Scientist: The target is a HEPN domain-containing protein from Micrococcales: MASKTLEIFNRLVAQTYELEAAASSAEVEGPPGIAPILRRSAFLLTVAALDSYFHERAISLLGECAKKGGEDAQRVASYVGKSVSEVSSDLGSSYIRLQLSFKTLVAPKNIDKFLMALGHSAEDAWLAVAFNLSSRPDRLRRYLEIVYDRRNQIAHEADWDVARFDFRPMERAHLEDCLLAVTNLVEKFDQYLEANK

The starting nanobody, numbered sequentially like the target, is: QVQLVESGGGSVQAGGSLRLSCAASGSLSSMNFLGWYRQAPGKQRELVAAIVDGTMIYYADFVKGRFTISRDNAKNTVYLQMNSLKPEDTAVYYCKADKRIGKDSLSKYSYWGQGTQVTVSS

Predicted starting complex, target first:
């Protein structure tokens, strides 16, 4: 039941576990302060893996929808701003990939638009995923916002905390919580998408 | 540590009813998720019904209208009333309870029962 894209995601996440192992070693043997740098890098890569997972699943599933024709192809065409003939053509996957390159698919609103382009109820999709994570849609959506905000703090602010005149802490527990949550979220979304192709 | 013990399984003819019970050794009122899962031979475990945060109730599409999840906090017990049973409902049924660790985290402690067999013959 696991998609090929999930397999690739899991291999990307395995690399971030290697970065955590290096960070733990550096706390014992390395220069002071290197462990948080390694963990911020692992956090960025984890979020990149999550975003890449959704991008590649979206390209694949929307491409399949476009090939079905009819209302499915019309939804895909509308979503990517192209004609039905364009998205159904041999270049359809390239048009879809280009359009999605402008979107962050960690953002819940953009996941909603992707699900609706597939012909799914976004509300029903989030309910199914959330219940399989023993949670609610609003908690999952809030968690993705928190993860995305922290990614932006690292990427755009170098994780500097002006109020403290120091870097924001990045401890092992922070990274491990993100790794576990993102992995579980991706697995349950993959199960949903496979079951509702 | 919370222990969950399922009971009420057994064999029944199609169209029949069973009521599953899941007794907890600790307080169920502190749990943020109470759910029933099932696993048929050769298949993955799947969510059947759940109560989230004491108020939000979920039923899988394959059981809507036939099953009812409920709880009795005084008895620390979760129930699954199963009506109009079909051979496709044959599975081991598991109770799960989760306690959320943090407000802004998806981390939780999960407690599973041992399962109870439900067999529906035609």
């Amino acid at each position: 039941m696991a998609s090929k894209t999930l397999e690739i995601f899991n291999r990307l996440v395995a690399q971030t576990y290697e970065l955590e192992a290096a960070a733990s070693s550096a706390e014992v043997e390395g220069p002071p302060g290197i462990a948080p740098i390694l963990r911020r890098s692992a956090f960025l890569l984890t979020v990149a893996a999550l975003d890449s997972y959704f991008h590649e699943r979206a390209i694949s599933l929307l491409g399949e929808c476009a090939k079905k024709g009819g209302e499915d192809a019309q939804r895909v065409a509308s979503y990517v701003g192209k004609s039905v003939s364009e998205v159904s053509s041999d270049l359809g996957s390239s048009y879809i990939r280009l359009q999605l390159s402008f979107k962050t698919l960690v953002a819940p609103k953009n996941i909603d638009k992707f699900l609706m382009a597939l012909g799914h109820s976004a509300e029903d999709a989030w309910l199914a995923v959330a219940f399989n994570l023993s949670s609610r849609p609003d908690r999952l959506r809030r968690y993705l916002e928190i993860v995305y905000d922290r990614r932006n703090q690292i990427a755009h602010e170098a994780d500097w905390d002006v109020a403290r005149f120091d870097f924001r802490p990045m401890e092992r527990a922070h990274l491990e919580d993100c790794l576990l949550a993102v992995t579980n979220l991706v697995e349950k979304f993959d199960q949903y998408l496979e079951a509702n192709k | 540590q919370v222990q969950l013990v399922e009971s009420g399984g057994g064999s029944v003819q199609a169209g029949g009813s069973l009521r599953l019970s899941c007794a907890a050794s600790g307080s169920l009122s502190s749990m943020n998720f109470l759910g029933w899962y099932r696993q048929a031979p050769g298949k993955q475990r799947e969510l059947v019904a759940a109560i989230v945060d004491g108020t939000m109730i979920y039923y899988a599409d394959f059981v809507k209208g036939r099953f009812t999840i409920s709880r009795d906090n005084a008895k620390n017990t979760v129930y699954l009333q199963m009506n109009s049973l079909k051979p496709e409902d044959t599975a081991v049924y598991y109770c799960k309870a989760d306690k959320r660790i943090g407000k802004d985290s998806l981390s939780k402690y999960s407690y599973w029962g041992q399962g109870t067999q439900v067999t529906v013959s035609s």

Colleague: All structures and binding outcomes here are computational predictions, not measurements.

Scientist: The first candidate is S107L, in the binder's CDR3. The serine hydrogen-bonds to target D177. What happens?

Colleague: It is predicted to weaken binding, so S107 stays. Leucine cannot make that side-chain bond, but the modelled complex is too uncertain to establish a cause.

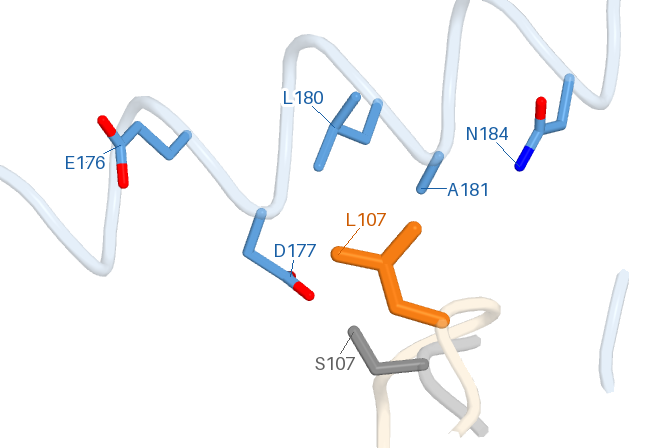
S107L near target D177, L180 and A181, with the old side chain gray, the new one orange and target residues blue. Each close-up shows one of several predicted models, with close polar atoms joined by dashes; the text counts only contacts that most of the models share.

Scientist: What about V52A in CDR2, where valine rests against target F131 and R136?

Colleague: It is expected to be a much stronger binder and becomes the running best. Alanine keeps both contacts, while binder F33 and A50 gain contact with F131, and L47 with target N132, though L106 loses target L140. The smaller side chain probably lets its neighbours settle around F131.

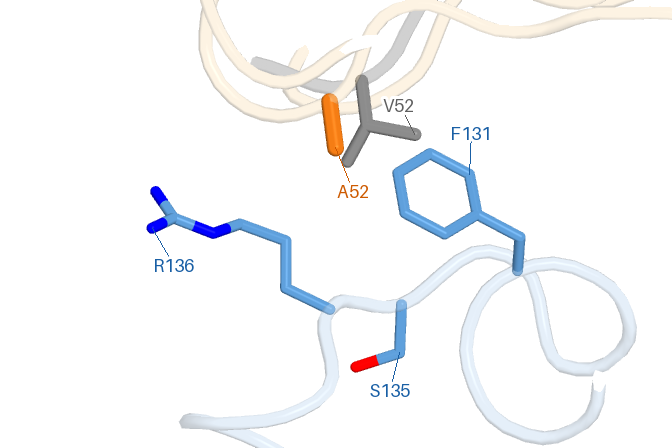
V52A beside target F131, S135 and R136.

Scientist: CDR3's K96 hydrogen-bonds to S134, in a target loop. How does K96P fare?

Colleague: It is predicted to be very damaging, and no reliable docking emerges. Proline cannot donate that bond and may also distort the base of CDR3.

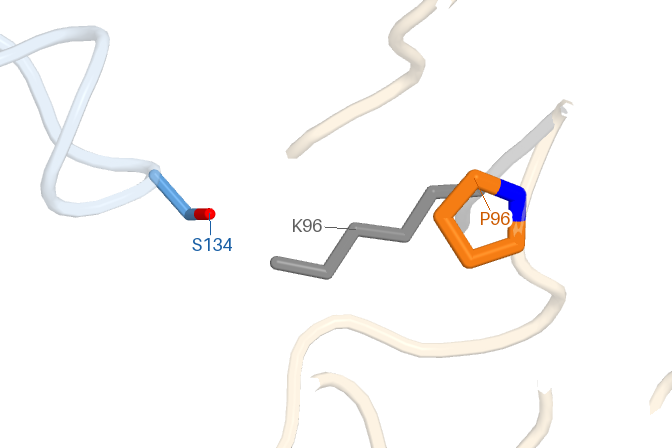
K96P laid onto the earlier pose, beside target S134.

Scientist: Y58 in CDR2 lies against L127, A128 and F131 on a target helix. And Y58K?

Colleague: Predicted binding weakens sharply, with the binder's placement unresolved. A charged, flexible lysine is probably a poor cover for this hydrophobic patch.

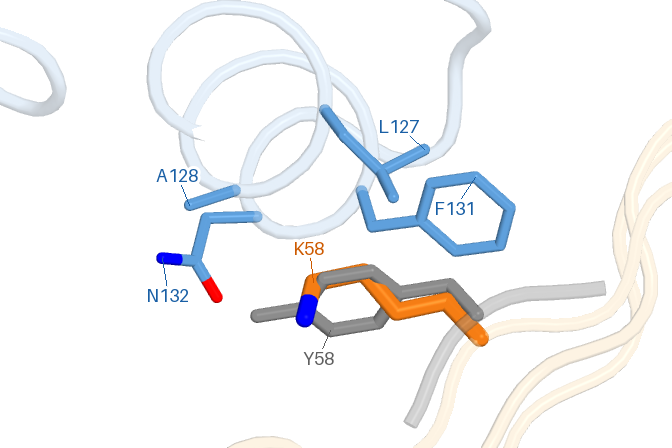
Y58K near target L127, A128 and F131.

Scientist: S105 in CDR3 hydrogen-bonds to target D177. What does S105H do?

Colleague: That candidate is predicted to bind far more weakly. There is no dependable model of the complex, but histidine may be too bulky where a small hydroxyl fits.

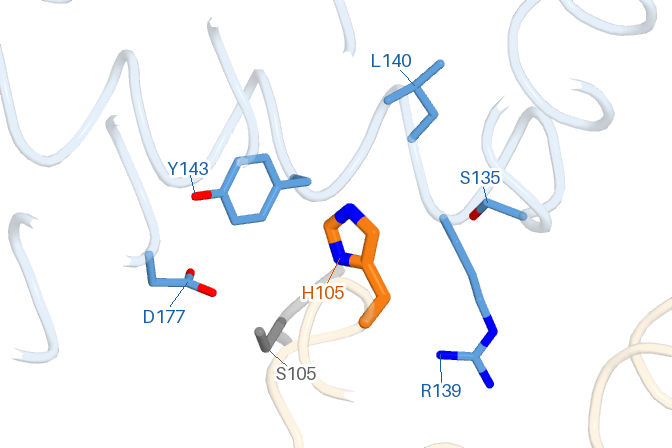
S105H laid onto the earlier pose, near target R139, Y143 and D177.

Scientist: And S105Y, replacing the same serine?

Colleague: It too is expected to be a much weaker binder. Tyrosine reaches target S135, R139, L140 and Y143 but drops the D177 bond. Binder R100, D104 and L106 lose contacts, and D104 approaches the like-charged D177. The ring seems to displace the loop, so S105 stays.

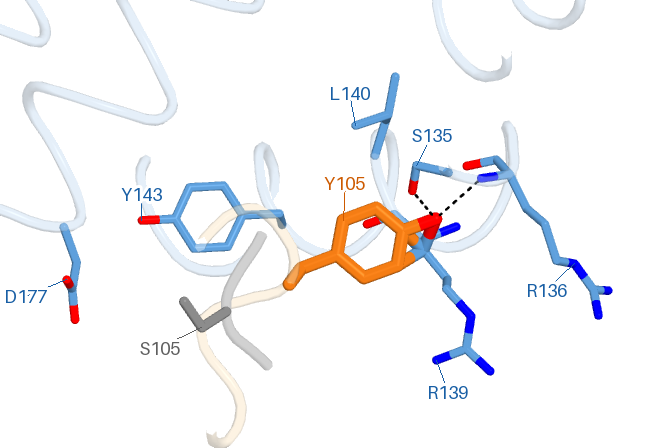
S105Y among target S135, R139, L140, Y143 and D177.

Scientist: K103 in CDR3 only grazes target R139. What comes of K103P?

Colleague: It is predicted to strengthen binding and joins A52 in the running best. The proline's backbone accepts a hydrogen bond from R139, although binder D53 loses its salt bridge to that arginine and M56 leaves target P137. Proline may steady the loop, and it removes a positive charge near R139.

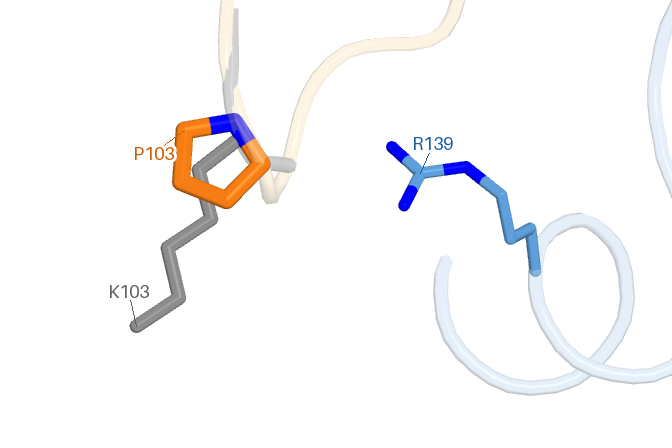
K103P beside target R139.

Scientist: What about S107L on this background, again replacing the serine bonded to target D177?

Colleague: This time it is predicted to bind more tightly, and it is carried forward. Leucine nestles against target D177, L180 and A181, and binder L106 regains target L140. Hydrophobic contact with this helix plausibly outweighs the lost bond, but only in the right setting: A52, P103 or both may provide it.

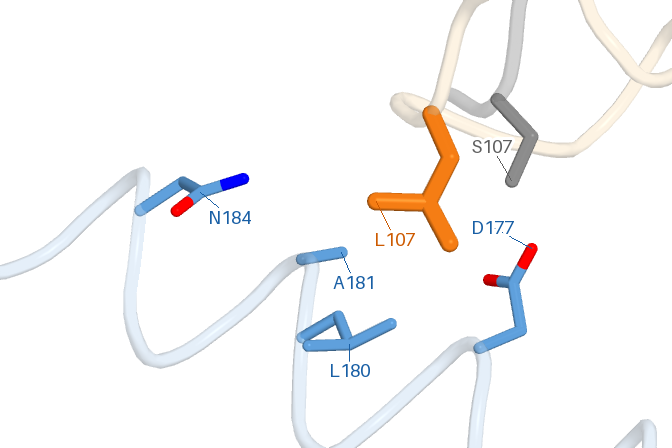
S107L against target D177, L180 and A181.

Scientist: Next is K96R, changing the lysine that bonds to target S134.

Colleague: A large weakening of binding is predicted. Arginine keeps the bond, and binder D53 regains its bridge to target R139, but binder L47 loses target N132 and the S105 backbone loses its bond to R139. The larger head group perhaps shifts the binder.

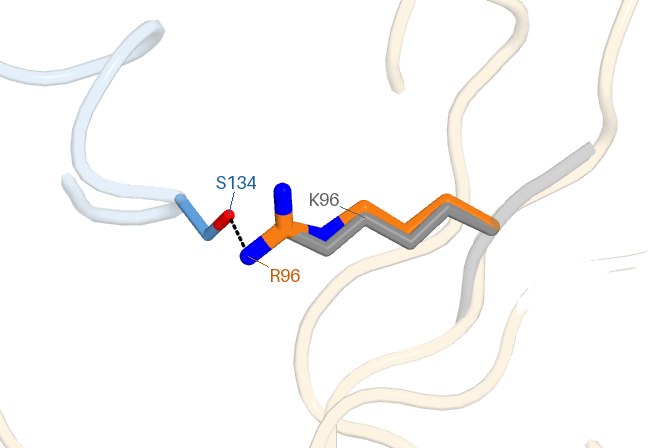
K96R beside target S134.

Scientist: How does Y58L do, in place of the ring on target L127, A128 and F131?

Colleague: It is expected to bind much more weakly, and its position on the target is uncertain. Hydrophobicity alone apparently cannot replace tyrosine's broad face.

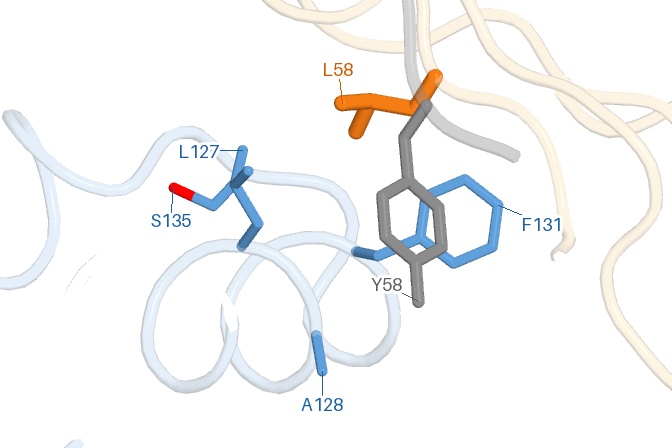
Y58L near target L127, A128 and F131.

Scientist: And K96S, putting a short polar residue where lysine reaches target S134?

Colleague: That is predicted to be highly damaging. Serine makes no lasting target contact. Binder D104 gains target R142 and I146, but L47, S105 and K108 each lose an interaction. Taken together, the substitutions suggest that lysine's length and shape both matter.

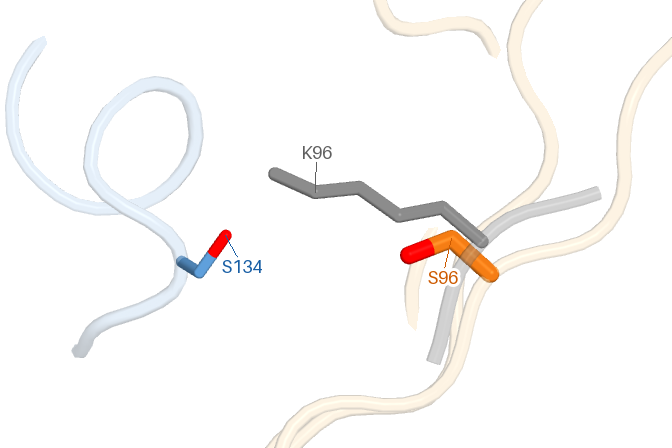
K96S near target S134.

Scientist: F33 in CDR1 touches target F131 and S134. What does F33E give?

Colleague: A far weaker binder is expected, with no trustworthy docking. Glutamate probably puts an unpaired charge against F131, where an aromatic ring fits.

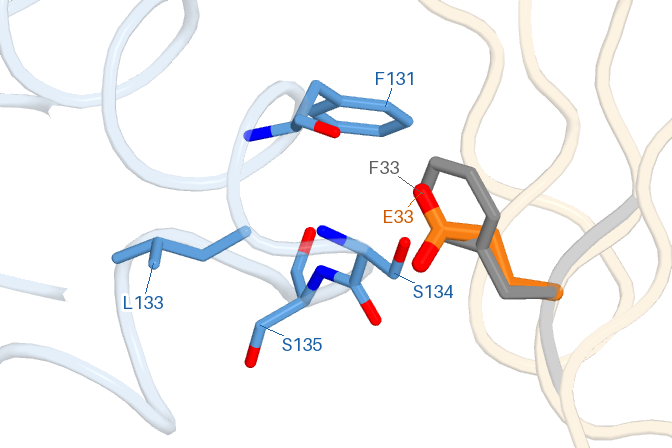
F33E laid onto the earlier pose, near target F131 and S134.

Scientist: What about Y58M, at the tyrosine covering target L127, A128 and F131?

Colleague: Again, binding is predicted to weaken greatly, and the arrangement is unclear. Lysine, leucine and methionine all lack the ring, which is probably what this patch needs. Y58 stays.

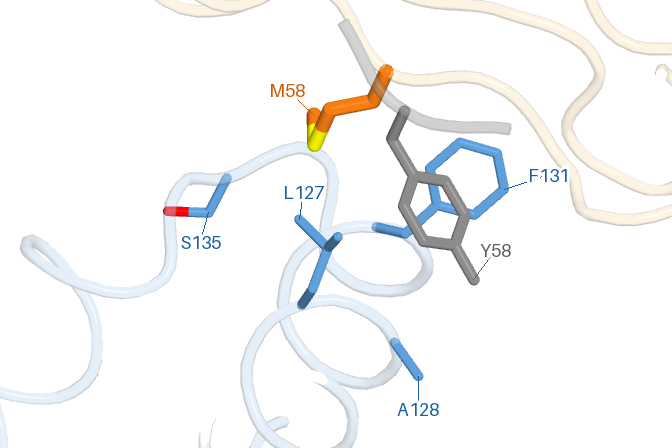
Y58M near target L127, A128 and F131.

Scientist: K108 in CDR3 bonds to the backbone of target L133 and touches S134. How is K108S?

Colleague: It is predicted to be tolerated, with binding about unchanged, and is not adopted. Serine holds no steady contact, so the lysine's interactions seem dispensable.

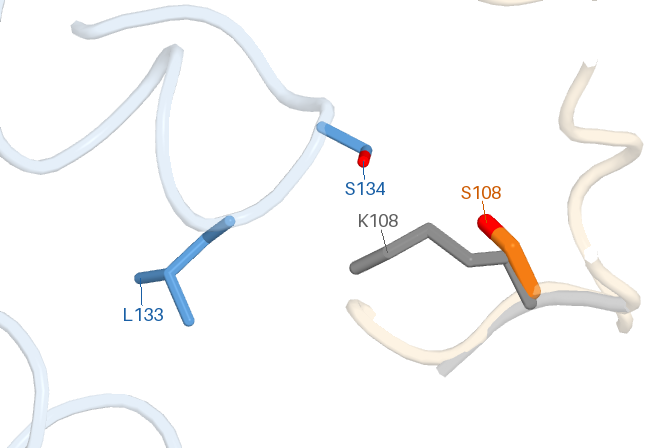
K108S near target L133 and S134.

Scientist: Now R100W together with K108S. CDR3's R100 lies against target R139, positive beside positive, and K108 has the contacts just described.

Colleague: The pair is predicted to be advantageous, and both enter the running best. W100 hydrogen-bonds to the target's S134 backbone and lies along S135, R136 and R139, while S108 stays disengaged. Binder P103 switches its backbone bond from R139 to target R142, and D104 gains a salt bridge to R142 and contact with I146. Since K108S alone is neutral, tryptophan likely drives the gain, replacing charge repulsion with a broad contact surface.

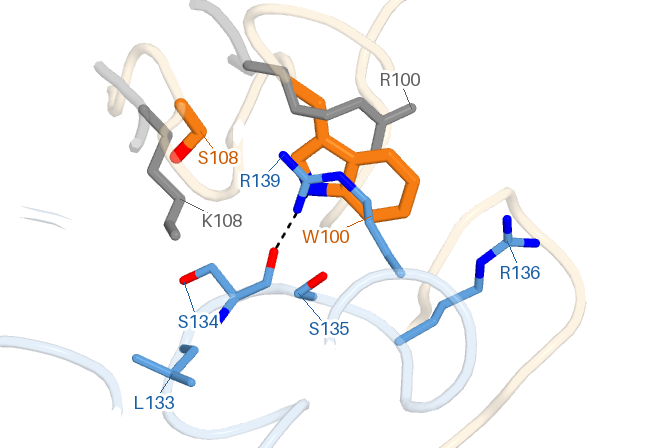
R100W and K108S near target L133, S134, S135, R136 and R139.

Scientist: Y109 in CDR3 has no persistent target contact. What about Y109V?

Colleague: Predicted binding is essentially the same, and the tyrosine stays. Valine is also out of contact, which probably explains the indifference.

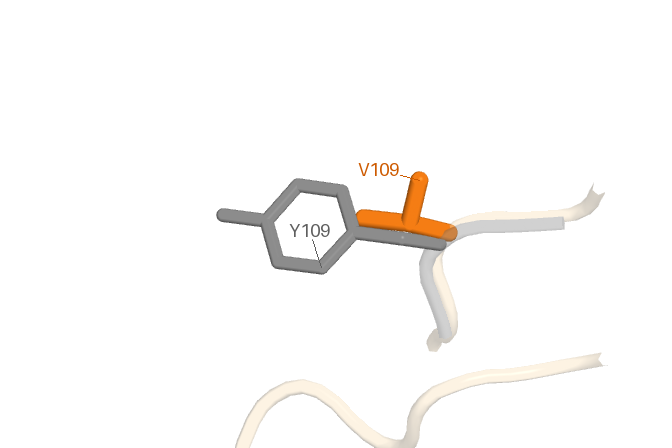
Y109V, with no target residue close enough to draw.

Scientist: Binder F33 now touches target F131, S134 and S135. What does F33N do?

Colleague: It is predicted to weaken binding, so F33 remains. Asparagine still touches F131 and hydrogen-bonds to target R136 and the S135 backbone. Binder N32 and framework Y37 make new bonds too, but Y37 loses S134, L47 loses F131 and W100 loses S135. The polar gains apparently cannot repay the loss of the ring and the looser packing.

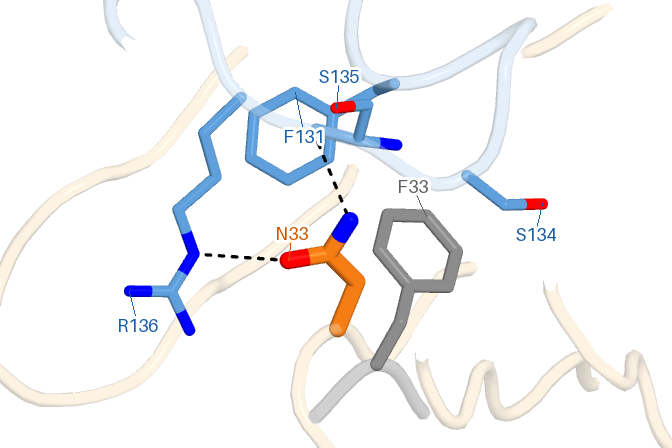
F33N beside target F131, S134, S135 and R136.

Scientist: Which design is best overall?

Colleague: The one carrying V52A, R100W, K103P, S107L and K108S. Its interface is confidently modelled, and it is predicted to bind far more tightly than the start: QVQLVESGGGSVQAGGSLRLSCAASGSLSSMNFLGWYRQAPGKQRELVAAIADGTMIYYADFVKGRFTISRDNAKNTVYLQMNSLKPEDTAVYYCKADKWIGPDSLLSYSYWGQGTQVTVSS

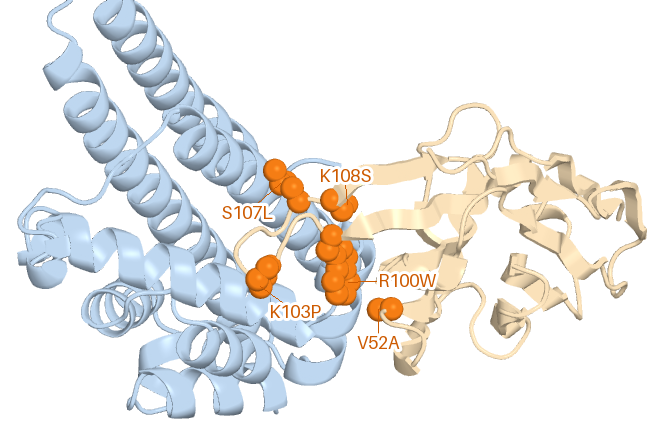
The final complex, with the target pale blue, the binder pale orange and the changed side chains as orange spheres.

Scientist: So what does this target want from a binder?

Colleague: The predictions favor a close hydrophobic fit around target F131, with aromatic rings at binder positions 33 and 58 and a small alanine at 52. Along the target's S134 to R136 loop, they favor lysine at 96 for hydrogen bonding and tryptophan at 100, with binder D53 pairing with R136.

In the rest of CDR3, they favor proline at 103 near target R139 and R142, and a small serine at 105 bonded to D177. Leucine at 107 suits the L180 and A181 surface once the other mutations are present, alongside binder L106 against target L140 and Y143. Positions 108 and 109 appear more forgiving.

They argue against losing either ring, replacing K96 even with arginine, or crowding position 105, and probably against positive charge beside target R139. Extra hydrogen bonds are not predicted to help when they come at the cost of the fit around F131.